Target, a DUF6950 domain-containing protein from Haematobacter: MNRQMMLFDYIAAVWSRPMDDGHDCARFADDWYRAVHGESLMPFNYRSQGRALARLRKMGFADHVAYLATRLEECPVALGQVGDIAAVPGQQYPALGIVQGEGIYAPMPTGKIVVPLTAAERMFRL

Starting design, a 64-residue minibinder: MVDYFEIIELEESPFGSAGKAEDENGREYIAIVYKDENGKKKVDFYNPETDELYVRPLEDVKIR

Backbone model:
């Protein structure tokens, strides 16, 4: 299956949909991972950003990015490829986006935007 | 080279917009409307048949 085609099918399905209960970057990235691999990176439920962070910290992780680093292969930001998961600056903690070309599809507080690949702080191979 | 896109369907929301577009030859594209890091509105046009991707400022795109 062509990864770029899968990505645009995914984005088209979710881009206009509202986000639930605070910051939803983890669900955006996790739903993409599940669309590709058939299983969740974060197979646990939470009701809000604060509760998600608290649960991760109880498990020994500083944030979602630290958790992802144990599940996915990290690569240099400049080598990000279509579908890879990027950590980009967020309001209170990093947001998770998905790479397409030289851009990153990202959920931000002001809406879903596309930022340059160079805006990523960390990059994870899908 | 594609010179012209028209968005023919668009699901709009305060969170993001996605839909369908056609080029001047009637080929269909997935259209994803977004803001870049400078706040400029752009559209990604992706054709799953050809794997072609085009990016245009929204101001240059006709909306039916």
């Amino acid at each position: 299956m062509n990864r770029q085609m899968m990505l645009f099918d995914y984005i088209a399905a979710v881009w206009s949909r509202p986000m639930d209960d605070g910051h939803d970057c983890a669900r955006f990235a996790d739903d993409w991972y599940r669309a590709v691999h058939g299983e969740s990176l974060m197979p646990f439920n939470y009701r809000s950003q604060g509760r998600a962070l608290a649960r991760l910290r109880k498990m020994g992780f500083a944030d979602h990015v630290a958790y992802l680093a144990t599940r996915l292969e990290e690569c240099p930001v400049a080598l990000g490829q279509v579908g890879d998961i990027a950590a980009v600056p967020g309001q209170q903690y990093p947001a998770l986006g998905i790479v397409q070309g030289e851009g990153i599809y990202a959920p931000m507080p002001t809406g879903k935007i596309v930022v340059p690949l160079t805006a990523a702080e960390r990059m994870f191979r899908l | 080279m594609v010179d012209y896109f028209e968005i023919i369907e668009l699901e709009e929301s305060p969170f993001g917009s996605a839909g369908k577009a056609e080029d001047e030859n009637g080929r269909e594209y997935i259209a994803i409307v977004y803001k870049d890091e400078n706040g400029k509105k752009k559209v990604d046009f992706y054709n799953p048949e050809t794997d072609e991707l085009y990016v245009r400022p929204l101001e240059d795109v006709k909306i039916r």

The site includes a helical face of the target (Q4, M5, F8, D9, I11, A12), the loop from W15 to M19, and strand residues including Y105 and G111 to P116. Every structure and binding effect described here is a prediction from computation, not a measurement. Each mutant is compared with the template, the best design so far. Mutations always refer to the binder.

The first mutant is F15D. This loop phenylalanine rests on target P18 and makes a backbone hydrogen bond with target K112. The mutant is predicted to bind more tightly and becomes the template. Aspartate keeps that bond, forms a salt bridge with K112 and hydrogen-bonds to the target's M19 backbone. A small carboxylate probably suits this polar spot better than a ring.

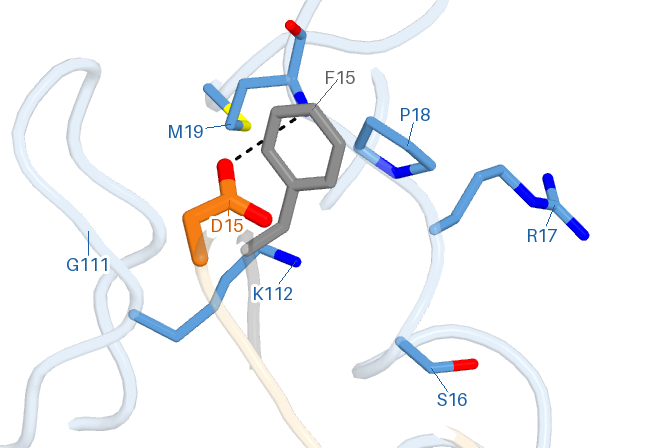
F15D near target P18, M19 and K112, with the old side chain gray, the new one orange and target residues blue. These views use one predicted model apiece and draw its polar contacts as dashes; the text goes by what most predictions agree on, which may be fewer bonds.

Next come I32S, K35E and D51L. I32 lies against target F8, I11, A12, W15 and Y105; K35 pairs with the backbone of target K112 and V114; D51 hydrogen-bonds to target Q4. The combination is computed to be very unfavorable, and no reliable complex emerges. Serine would leave a hydrophobic patch uncovered, though the other mutations may share the blame.

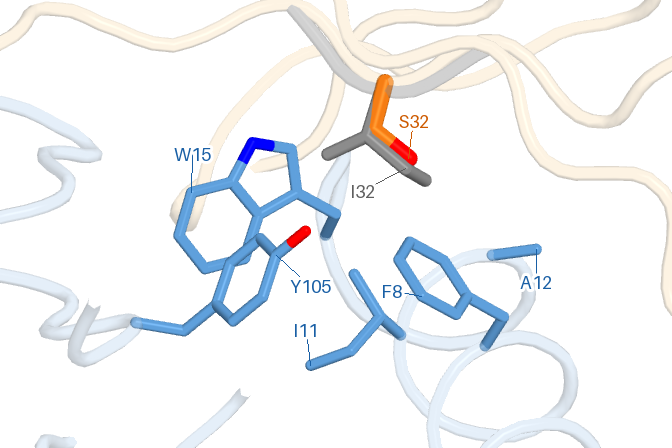
I32S superimposed on the template's pose, with target F8, I11, A12, W15 and Y105.

S17I, V33L and D51N alter a serine that grazes target W15, a valine whose backbone bonds to W15, and the partner of target Q4. This mutant scores far below the template. Its placement is too uncertain to reveal a cause.

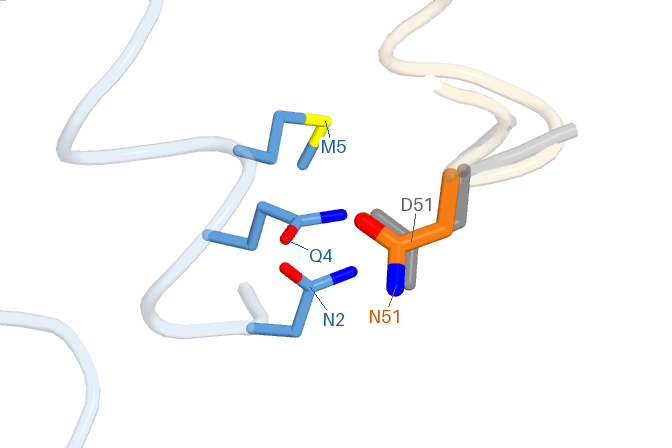
D51N superimposed on the template's pose, with target N2, Q4 and M5.

In D3E, I8V, E37V and P48K, the first two positions lack stable target contacts, while E37 touches target P116 and P48 touches target M5. The set is computed to be favorable, and all four mutations carry forward. V37 lies on target V115, and K48 keeps the M5 contact while forming a salt bridge with target D9. Either could help, even though binder D15's salt bridge drops out of this model.

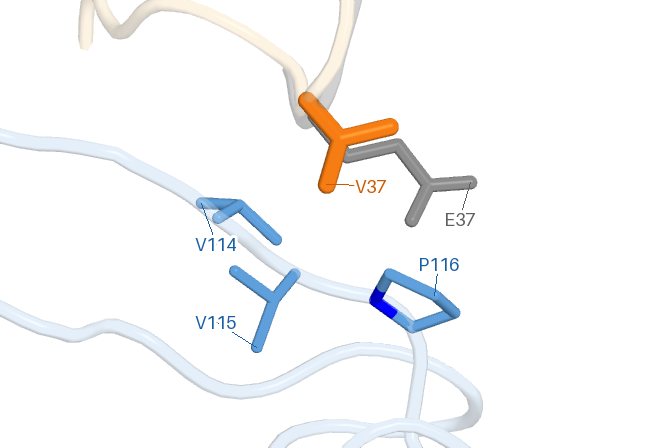
E37V beside target V114, V115 and P116.

N25H, K40E, F45L and E52D change residues with no lasting hold on the target. Predicted binding is about the same, so the template stays. The replacements also make no stable contacts.

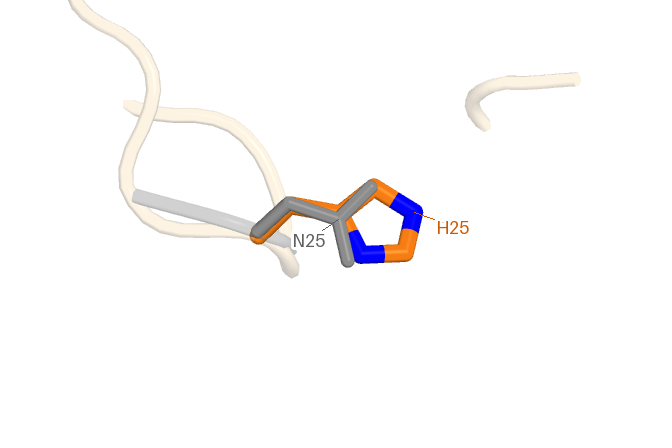
N25H, with no target residue near enough to draw.

Another mutant combines M1S and K40E, both off the interface, with D51N at the contact with target Q4. It scores level with the template and is not kept. Asparagine preserves the hydrogen bonds, suggesting that the charge is dispensable and that S17I or V33L caused the earlier loss.

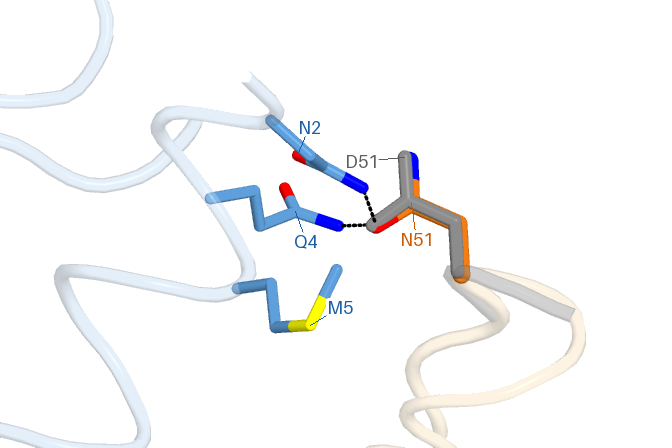
D51N beside target N2, Q4 and M5.

Of E11K, R27D and E59K, only the first alters an interface residue, which leans on target S16. These charge reversals are computed to be roughly neutral and are set aside. Lysine touches S16 too, so charge seems to matter little here.

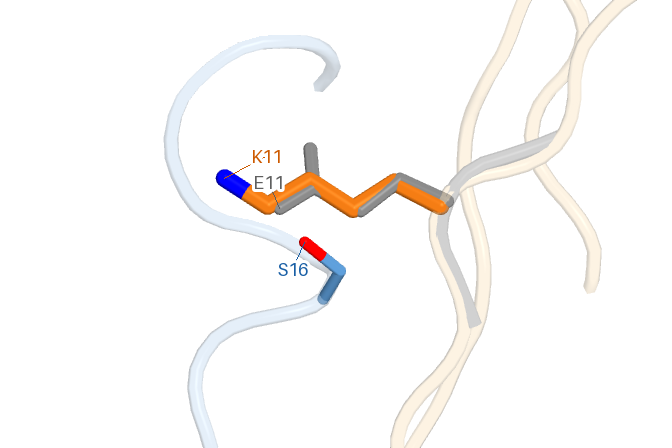
E11K beside target S16.

D15Q, D44L and Y46S replace the partner of target M19 and K112, an aspartate hydrogen-bonded to target Y105, and a tyrosine covering target Q4, M5 and F8. Much weaker binding is predicted, with no dependable arrangement of the chains. Disturbing several anchors at once plausibly costs too much.

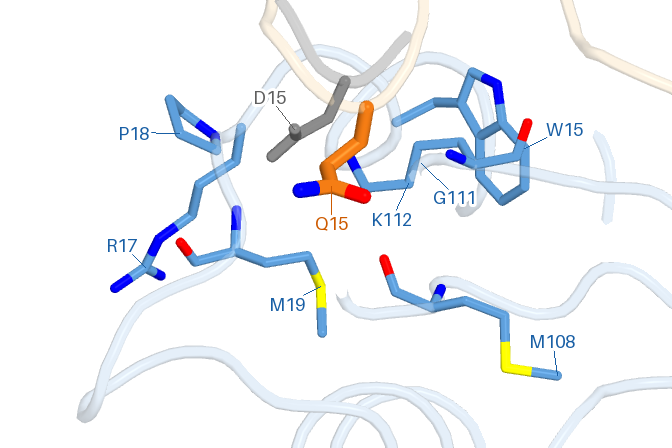
D15Q superimposed on the template's pose, with target P18, M19 and K112.

M1S, E11K and E12V involve the contact with target S16, at position 11, and two residues without regular contacts. The mutant scores above the template and replaces it. K11 still touches S16 and the others stay clear, so contacts do not explain the gain. Only E12V is absent from the earlier neutral mutants, but it is never tested alone.

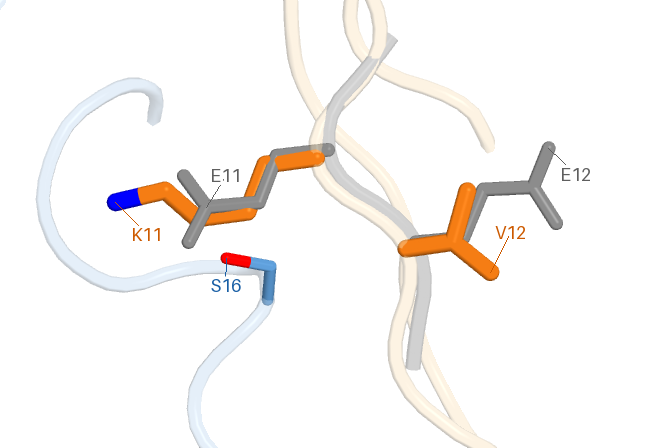
E11K and E12V near target S16.

The next set is D15E, V33D, K48R and D51L. In this template D15 again forms its salt bridge with target K112, V33's backbone bonds to target W15, K48 pairs with target D9, and D51 bonds to target Q4. The mutant is predicted to bind far more weakly. D33 and R48 retain those interactions, but E15 only brushes K112, and L51 trades hydrogen bonds for packing. Glutamate may be too long for its site, although it is not isolated here.

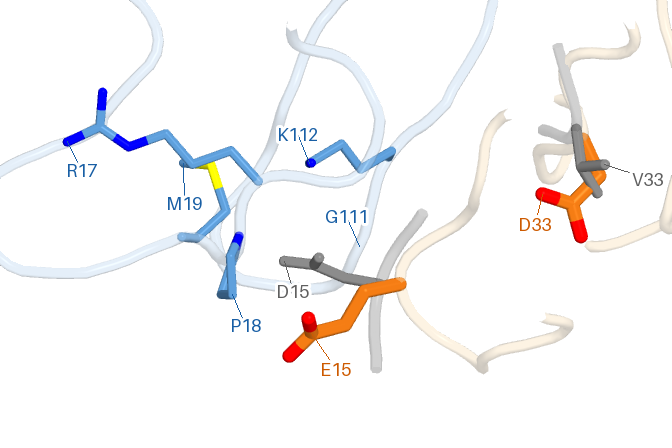
D15E and V33D, with target P18, M19 and K112.

K35P, D44E, Y46M and L53F affect the backbone pairing with target K112 and V114, the bonds to target Y105 and M5, and a leucine on target F8. Together they score far below the template. E44, M46 and F53 all touch F8, but the hydrogen bonds from positions 35, 44 and 46 disappear. Proline lacks a backbone NH, which probably disrupts strand pairing.

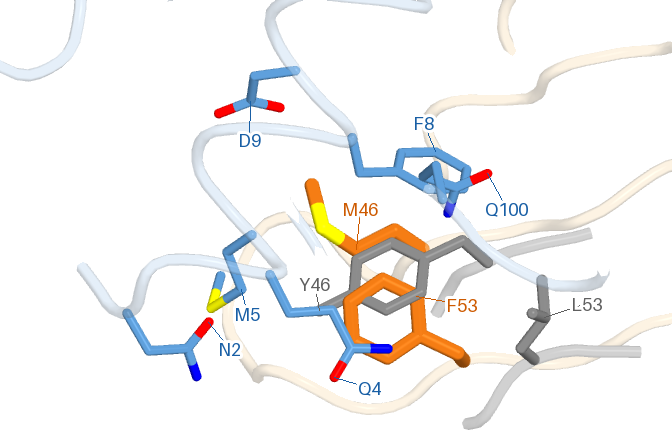
Y46M and L53F near target Q4, M5 and F8.

D15S, K35G and K48W remove the salt bridges to target K112 and D9 and alter the strand paired with target V114. The computed effect is strongly unfavorable. S15 keeps only its backbone bond to K112, G35 bonds only to V114, and W48 covers M5 and D9 without a charge. Lost charge pairing and a more flexible strand may both contribute.

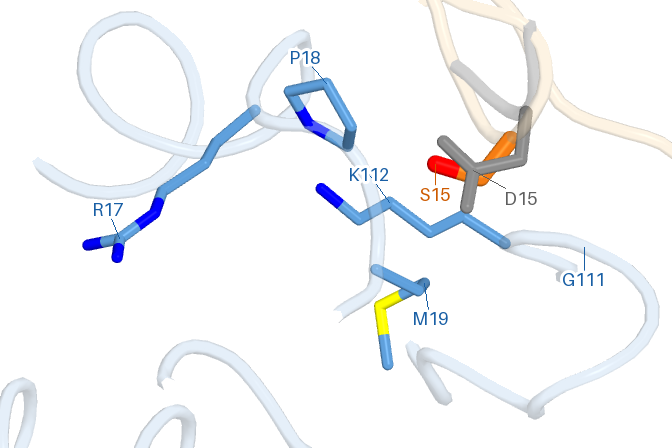
D15S near target P18, M19 and K112.

In G16A, A18V and D44L, the glycine skims target W15, S16 and K112, the alanine sits on target A12, and the aspartate bonds to target Y105. Predicted binding is far weaker. The mutated residues now face another surface, with L44 against target F44 and M59. Perhaps the original site has no room for larger residues at 16 and 18, or needs the Y105 bond.

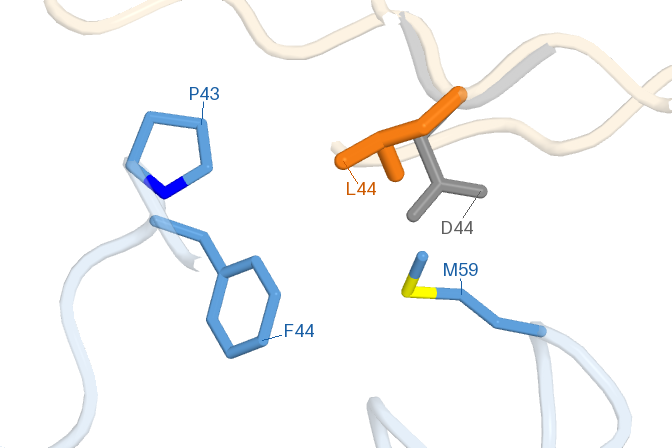
D44L with the two binders superimposed, beside target P43, F44 and M59.

D51T alone changes the aspartate whose side chain and backbone bond to target Q4. It is predicted to bind more weakly. Threonine only grazes target N2 and Q4. Since asparagine keeps the bonds and leucine does not, the position seems to call for aspartate's shape and polarity.

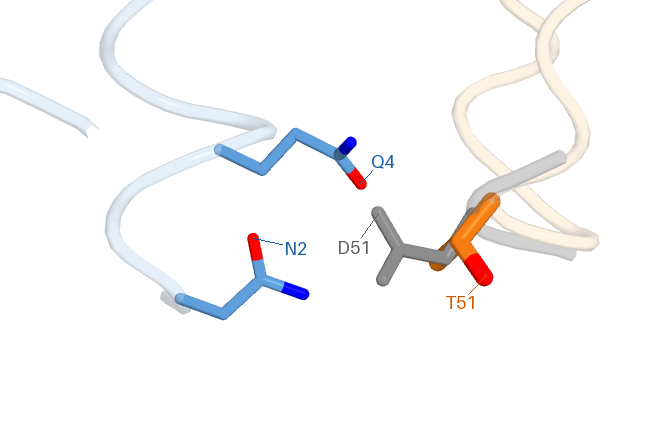
D51T beside target N2 and Q4.

S13P, A18V, D44A and Y46W change residues that touch target S16 and P18, A12, Y105, and the helix around F8, respectively. The mutant scores far below the template. It docks differently, with A44 on target M59 and W46 on target F44 and R55. Both relocated mutants carry A18V and lose D44, so those effects cannot be separated.

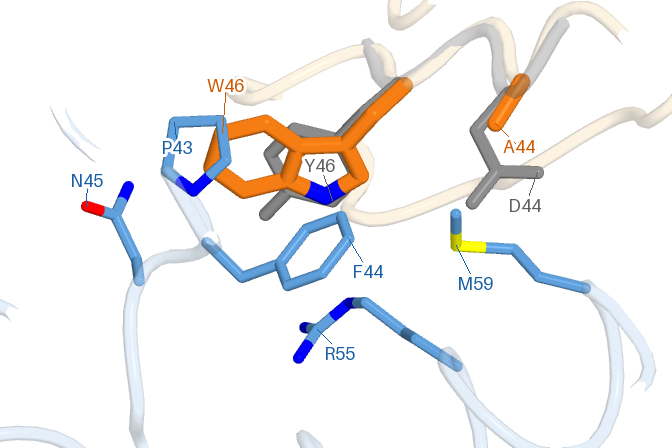
Y46W and D44A with the two binders superimposed, near target F44, R55 and M59.

Y34F removes the hydroxyl from a ring lying on target W15, I113 and V114. Computed binding is essentially unchanged, and the template stays. Phenylalanine retains only the V114 contact, yet the hydroxyl appears unnecessary.

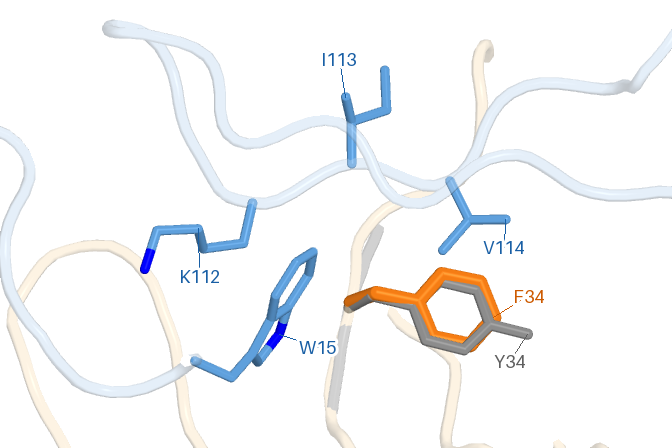
Y34F beside target W15, I113 and V114.

D15K reverses the charge of the residue bonded to target M19 and K112. It is computed to be unfavorable. Lysine keeps the backbone bond to K112 and reaches the target's P109 backbone, but loses the salt bridge and the M19 bond. This supports a preference for a short, acidic side chain.

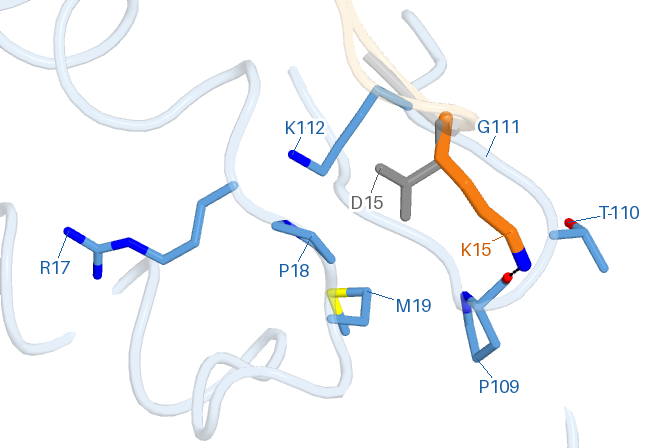
D15K near target M19, P109 and K112.

The best design carries M1S, D3E, I8V, E11K, E12V, F15D, E37V and P48K. It scores far above the start, with a confidently modelled interface.

Final design: SVEYFEIVELKVSPDGSAGKAEDENGREYIAIVYKDVNGKKKVDFYNKETDELYVRPLEDVKIR

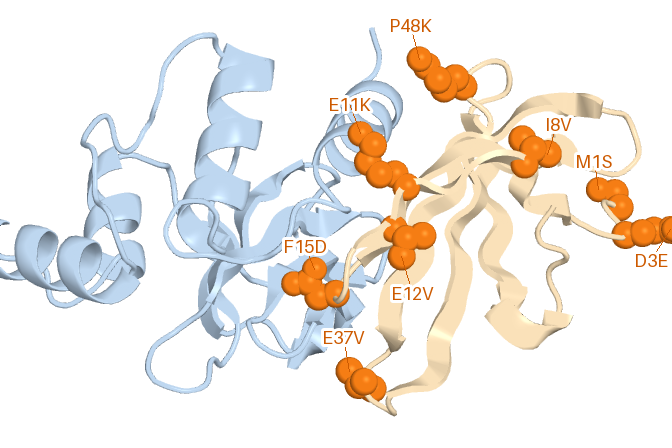
The whole final complex, with the target pale blue, the binder pale orange and side chains that differ from the start as orange spheres.

The predictions favor a binder that lays hydrophobic side chains (I30, I32, Y46, L53) over target F8 and its neighbors, with an aromatic ring at 34 and an intact backbone at 33 and 35 to meet target W15, K112 and V114. Around that core, the clearest preferences are aspartate at 15, for target K112 and M19, and aspartate or asparagine at 51, for target Q4. With less certainty, they favor D44 for target Y105, K48 for target D9 and V37 for target V115.

They disfavor lysine at 15 and threonine at 51. Judging only from combined mutations, they also argue against serine at 32, replacing Y46, proline or glycine at 35, and extra bulk at 16 to 18.